Nanobody swaps against Arabidopsis D-aminoacyl-tRNA deacylase (GEK1)

Target, GEK1 from Arabidopsis thaliana: MVTLIVATTADPASINPAAALLAMPGWTAGPILPPDIKSFSNKQTRVIQHDRSIVKEDDLDLRWEEATGEVVDEVIFLSRHTAVSNRPALTVHPIGVLHLKDGESPPQGGKPGWAALPSTRIGPWFRLLKKMAEAHGLVPEFEITLEATHHGPITNKPTMFLEIGSTEEYWKRQDAAQVMALLMWEGLGLGGSEEVGKWKSETGKRKVLLGIGGGHYAPRHMDIALKDDIWVGHLLSGYSLPMEDPTQTKTTPGENYIGGNWRQSIKAAFEATKASFPGGEILAHLDHKSFKGWQKKAITEFLAEESINVGKPNDFT

Starting nanobody: EVQLVESGGGLVQPGGSLTLSCAASGFTFSDYALAWYRQAPGKKRELVAGISSGGSTVYMDSVKGRFTISRDNAKNSVYLQMNSLRAEDTAVYYCAATEYYDYSGETYYDYWGQGTLVTVSS

Backbone model:
């Protein structure tokens, strides 16, 4: 069973970290994945390099298994990040497309209403990345942050994205690329140390964060994710929780139905998180300051209906 | 608490003008892109105008030349100047804010205001 790392030559923030990792000891050329995708092997790790959109090459885990007979255990994507503010950032996030309904075409891959299995490494590697970036002088120039769940491609195994942002100048930064490569080197145990962020049946602390609400960079959830031994599942920002204001919709008097995709988004994210963390204690953490009263009430009632436990920051110990 | 509070809506005759305002709090306003959306009864919400953190603007085709979006970072406010109003501009207007856009430049808004009603009627 192997870890599949995916890069694209179309993106310097993707190919440069991959090249930095491949410059480390122990890599050998691997098979060509159809149609002509190069691969490299080191212990249990496989790196593939394609030349297309990183978010639109679907099912690379299954395609690897078909071509090689090796079962993929997890997928790690290397990508650029874009932001409104254009500030430099190093980011980690799960993937999914929760804001779209069936029949809508997602412009950045995935499929409507879908949440991928989140990598168990998201929390531990976010904390490790922060330490490494600090040790290598990238902080405070680069902000080290999680991102909310978004975009494709479609995967069938636990998945995360590692990204460098937020402009072409920073996508090309070789020091950032080196830190991402060191993260993968240490995190996967390729230098012989114990790997980081694997979920084991004997895991001592088992609290798993499911983030509900807030902005794209998950500011209220990040305080929890920085705590030692906290695992991170999906993080649903406000755009993944479309809620229709009941005072603005045509409804029968006394009817309290709140439309929009928010229920399906929460269910999909919870079930994918649960599947990635067998026996884990999933706690939904609400960014209360990002919700109006009617939204907060609706979400809280729905979580109770679905038997999804709510956690305050202090419950993540 | 994140808040977006629209104001300036009302009843106006065709050919008239209105200025909508949206006061924001609870986030670093200068790091955000802002937009005005509108929703007529029974219709889908549609983008009217957007403004990036750097001041670049976009407009839907039907409002170009008639509407102007602007922002004042010192006042944490975004504005929509609406001139030459038409009956089809009748809608609830919403302020929206985001710190993220995708690789294609599409923006995904995390925060929305309550809306302000604009009625254009002779």

The site consisted mostly of GEK1 loops, around His81 to Arg87, Pro107 and Gln108, and Gly214 to Tyr217, together with strand residue Arg80 and helical Tyr239. The nanobody engaged it chiefly through CDR3, its third binding loop. Numbering is sequential along each chain and follows no antibody scheme. All structures and binding effects were computed, and confirming them would take experiments.

The first mutant was Y101T+E106W, both in CDR3. Binder Tyr101 had rested against target Thr82, Ala83 and Val84, while Glu106 grazed target Pro107. Predicted binding was essentially unchanged, and the starting design was retained. Thr101 preserved a backbone hydrogen bond to Thr82 and contact with Val84, and Trp106 lay against Pro107. Either both swaps mattered little or their effects cancelled.

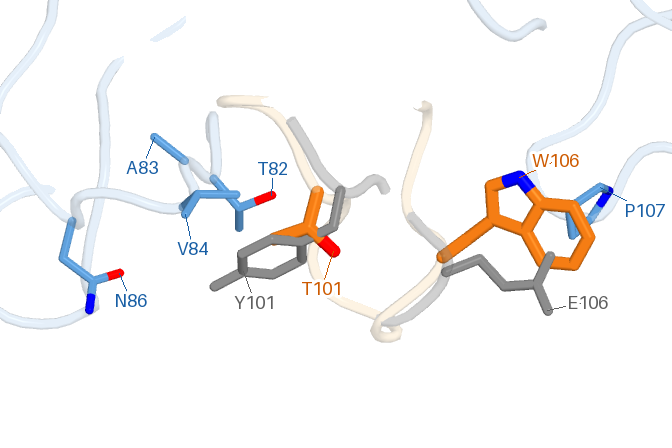
Y101T+E106W near target Thr82, Val84 and Pro107, with old side chains gray, new ones orange and target residues blue. Only one of the repeated predictions is pictured each time, with dashes for its possible hydrogen bonds; the description keeps to bonds found in a majority of the models.

S104L+E106W paired the same tryptophan with a swap at binder Ser104, which had hydrogen-bonded to target Gln108. The modelled interaction got weaker than in the starting design. Leu104 met target Pro107, Trp106 found no lasting partner, and binder Tyr100 lost its packing against target His81 and its hydrogen bond to His150. The added bulk may have displaced the loop.

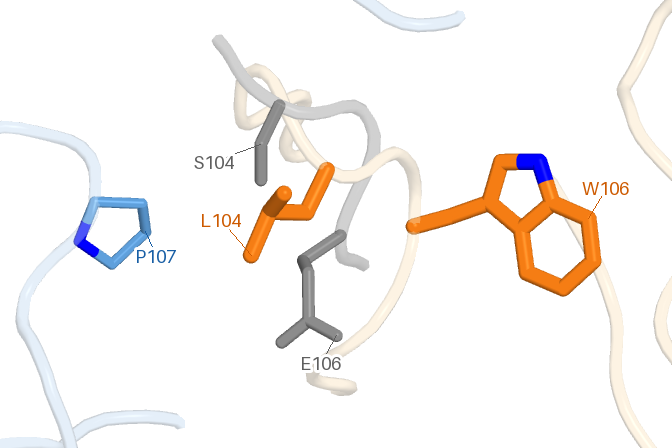
S104L+E106W near target Pro107, with the earlier binder superimposed on the new pose.

S53M changed Ser53 in CDR2, whose hydroxyl had bonded to the backbone of target Val84. This mutant was a far poorer predicted binder than the start. It could not be placed reliably on the target, so its contacts were unknown. Methionine is longer and has no hydroxyl, which probably suited this close approach to the backbone badly.

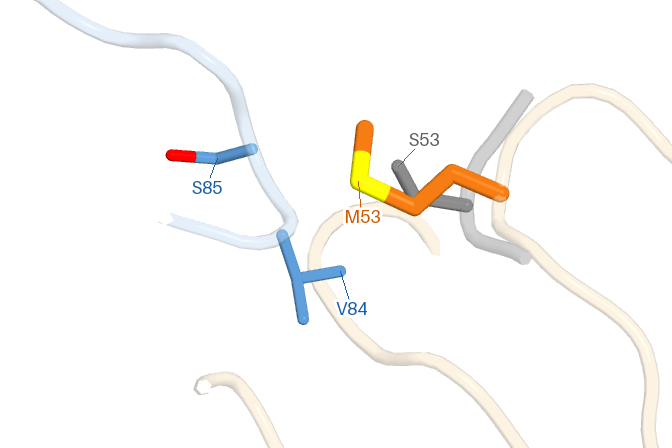
S53M beside target Val84 and Ser85.

Y101T+Y103W replaced two CDR3 tyrosines. Tyr101 had covered target Thr82 to Val84, and Tyr103 had sat among target Val55, Arg80 and Gln108, hydrogen-bonding to Ser79, His151 and the Arg80 backbone. The mutant was predicted to bind more tightly and became the best design so far. Trp103 gave up those hydrogen bonds but packed against Val55, Arg80, Thr82 and Gln108, while Thr101 still reached Ala83 and Val84. The broader ring may have fitted well beside a smaller neighbor, although neither swap was tested alone.

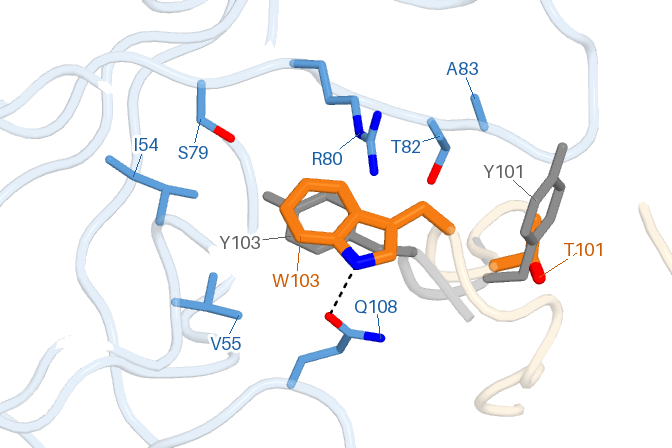
Y101T+Y103W among target Val55, Arg80, Thr82 and Gln108.

E99M+D110H altered two acidic CDR3 residues. Glu99 had paired backbones with target Val84 and leaned on Tyr217, and Asp110 had hydrogen-bonded to target Ser237 and the backbones of His216, Gly238 and Tyr239. The modelled interaction became far weaker than for the best design so far, and no dependable pose emerged. Histidine probably could not replace a compact carboxylate in that network, but the swap at 99 may have contributed.

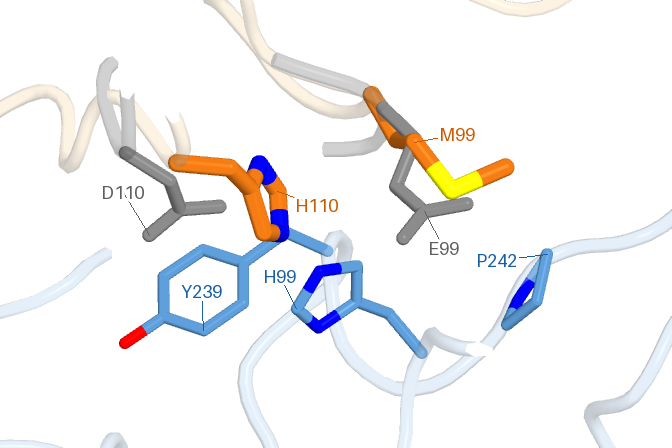
E99M+D110H with target His99, Tyr239 and Pro242, the earlier binder overlaid on the new pose.

In T101V+W103E+E106Y, the outgoing binder residues were Thr101 beside target Ala83 and Val84, Trp103 against target Arg80 and its surroundings, and Glu106, which had no stable contact. Predicted binding stayed level, and the swaps were not kept. Val101 packed along target Thr82 to Val84, Glu103 formed a salt bridge with Arg80, and Tyr106 remained unengaged. The charge pair may have compensated for the lost aromatic surface.

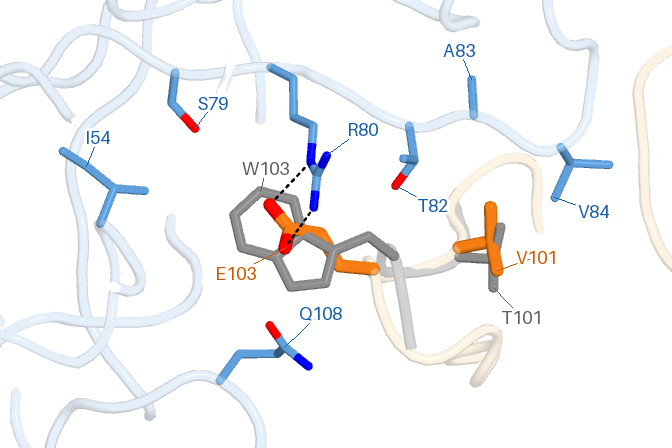
T101V and W103E near target Arg80, Thr82, Ala83 and Val84.

W103Y+E106Y+Y108W restored tyrosine beside target Arg80, replaced the unengaged Glu106, and enlarged binder Tyr108, which had lain against target His99 and Tyr239. It was about as good a predicted binder as the best design so far, which stood. Tyr103 recovered its original hydrogen bonds, Tyr106 reached target Pro107, and Trp108 added target Leu100 and Pro107. Losses elsewhere, including the salt bridge from binder Asp31 to target Arg87, may have offset these gains.

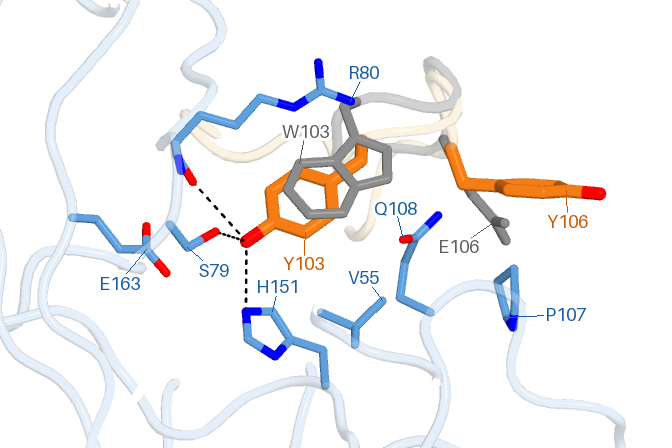
W103Y and E106Y near target Ser79, Arg80, Pro107 and His151.

W103E+E106Y again exchanged the tryptophan against target Arg80 and the free Glu106, this time leaving Thr101 in place. The modelled interaction got slightly stronger, and both swaps were carried forward. Glu103 formed the Arg80 salt bridge, Tyr106 settled against target Pro107, and binder Glu99 gained a hydrogen bond to the backbone of target His216. Any of these could have helped. Only position 101 distinguished this mutant from T101V+W103E+E106Y, suggesting a small edge for threonine over valine here.

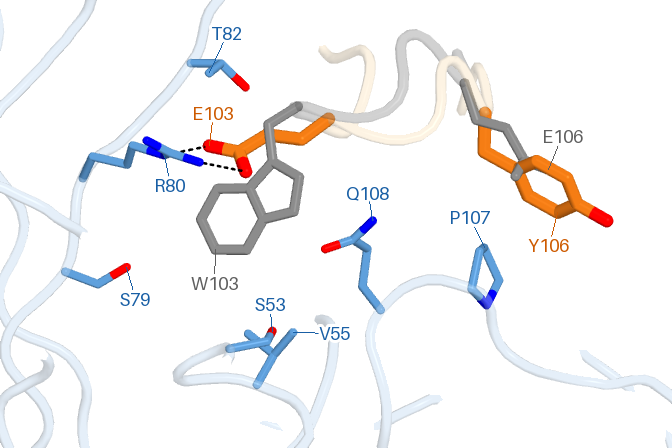
W103E+E106Y beside target Arg80, Thr82 and Pro107.

T101I+E103R replaced binder Thr101, whose backbone had bonded to target Thr82, and reversed the charge facing target Arg80. Predicted affinity hardly moved, so the best design so far stayed. Ile101 packed along target Thr82 to Val84. Arg103 lay near the like charge of Arg80, but formed a salt bridge with target Glu163 and hydrogen bonds to Ser79 and His151. This pocket apparently offered partners for either charge.

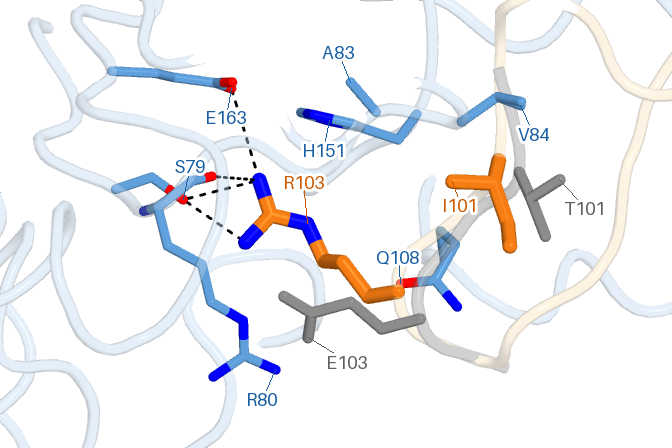
T101I+E103R among target Arg80, Val84, His151 and Glu163.

T28D+T101I combined a swap at CDR1 Thr28, which had no lasting target contact, with the same replacement of Thr101 beside target Thr82. This mutant was predicted to bind slightly more tightly and became the best design so far. Asp28 stayed unengaged, while Ile101 lost the backbone bond and rested against target Val84. That hydrophobic pairing was a plausible benefit, but the two swaps were not separated.

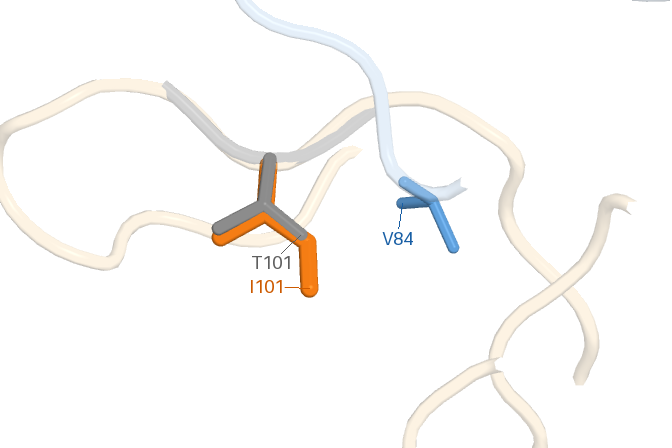
T101I next to target Val84.

D28T+S104W reverted the noncontacting Asp28 and enlarged binder Ser104, which by then lay against target Pro107. The result was a slightly poorer predicted binder and was set aside. Trp104 touched target Gln108 instead, while binder Glu103 lost contact with target Thr82 and binder Val2 lost its backbone bond to target Lys289. As with leucine, bulk at 104 may have shifted the fit, though the reversion could also have mattered.

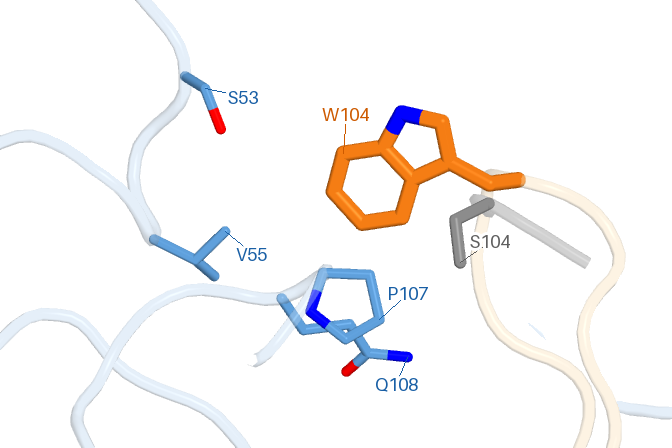
S104W near target Val55, Pro107 and Gln108.

S53Y put an aromatic ring in place of the binder serine that bonded to the backbone of target Val84. It was predicted to bind far more weakly than the best design so far. Tyr53 pressed against Val84 without making the hydrogen bond. Together with methionine, this suggested that the position needed a short side chain holding its hydroxyl close in.

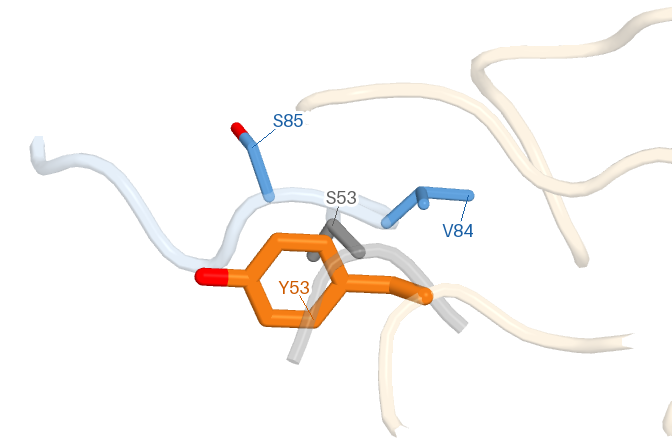
S53Y beside target Val84 and Ser85.

D28T+S52N changed binder Asp28 and CDR2 Ser52, neither of which had touched the target consistently. The modelled interaction was about as strong as before, and the swaps were not adopted. Neither new residue engaged GEK1, which probably explained the indifference and hinted that Asp28 contributed little.

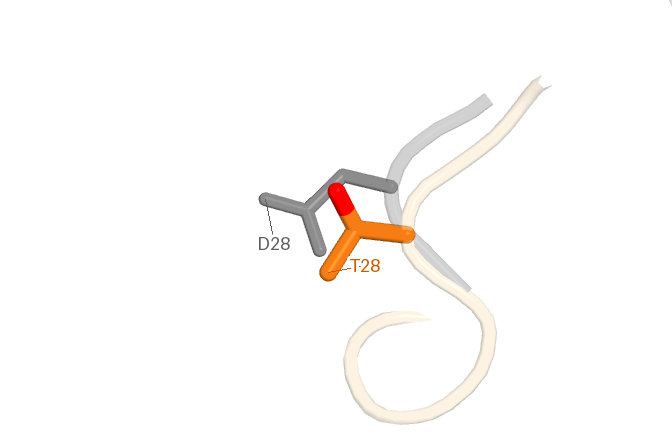
D28T, with no target residue near enough to be drawn.

D28T+D102N+E103P joined the same reversion to swaps at binder Asp102, which had touched target Gln108, and Glu103, the partner of target Arg80. This was a far poorer predicted binder than the best design so far. Thr28 remained free and Asn102 still met Gln108, but Pro103 only brushed target Thr82 and Gln108. Proline probably failed to reach into the pocket and may have distorted the loop, although its effect was not isolated.

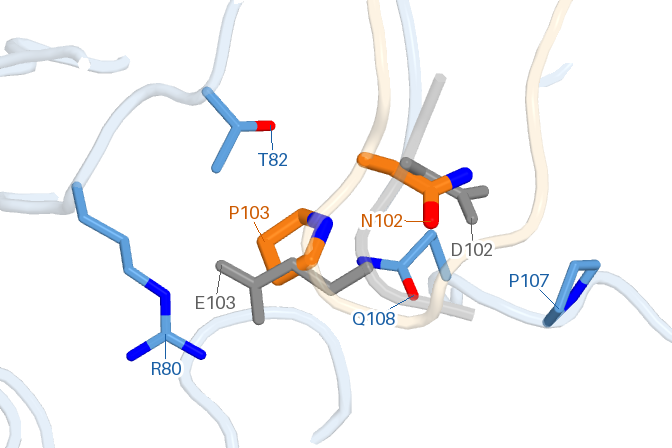
D102N and E103P near target Arg80, Thr82 and Gln108.

The best design overall carried T28D+Y101I+Y103E+E106Y relative to the start. It was a far better predicted binder than the starting nanobody, with an interface modelled at moderate confidence.

Final nanobody: EVQLVESGGGLVQPGGSLTLSCAASGFDFSDYALAWYRQAPGKKRELVAGISSGGSTVYMDSVKGRFTISRDNAKNSVYLQMNSLRAEDTAVYYCAATEYIDESGYTYYDYWGQGTLVTVSS

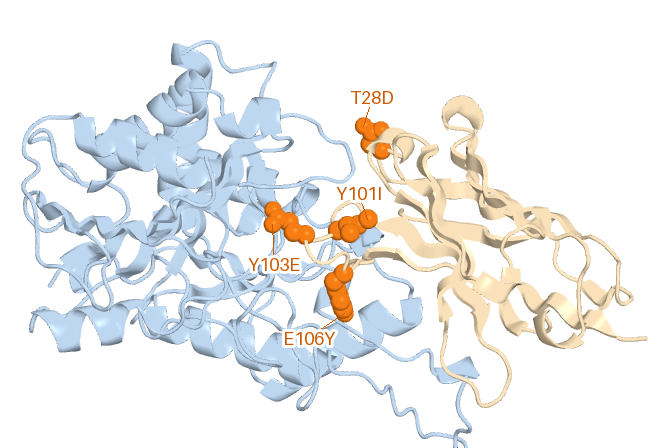
The final complex, with GEK1 pale blue, the nanobody pale orange and side chains that differ from the start as orange spheres.

The predictions favored a binder that hydrogen-bonded to the target's exposed backbone, using a small serine at 53 for Val84 and an aspartate at 110 for His216, Gly238 and Tyr239. Binder Glu99 bridged target Val84 and the His216 loop, and binder Asp31 paired with target Arg87. Binder tyrosines supplied much of the packing: 100 against target His81, His150 and His216, 106 against His99, Leu100 and Pro107, 108 against His99 and Tyr239, and 111 against Gly214 and Ser290. Position 103 accepted aromatic or charged side chains long enough to enter the pocket by target Arg80, and 101 tolerated several residues, ending as isoleucine against target Val84. The predictions clearly disfavored large residues at 53. On the less direct evidence of combined swaps, they also disfavored bulk at 104, proline at 103, and replacing Glu99 and Asp110 together.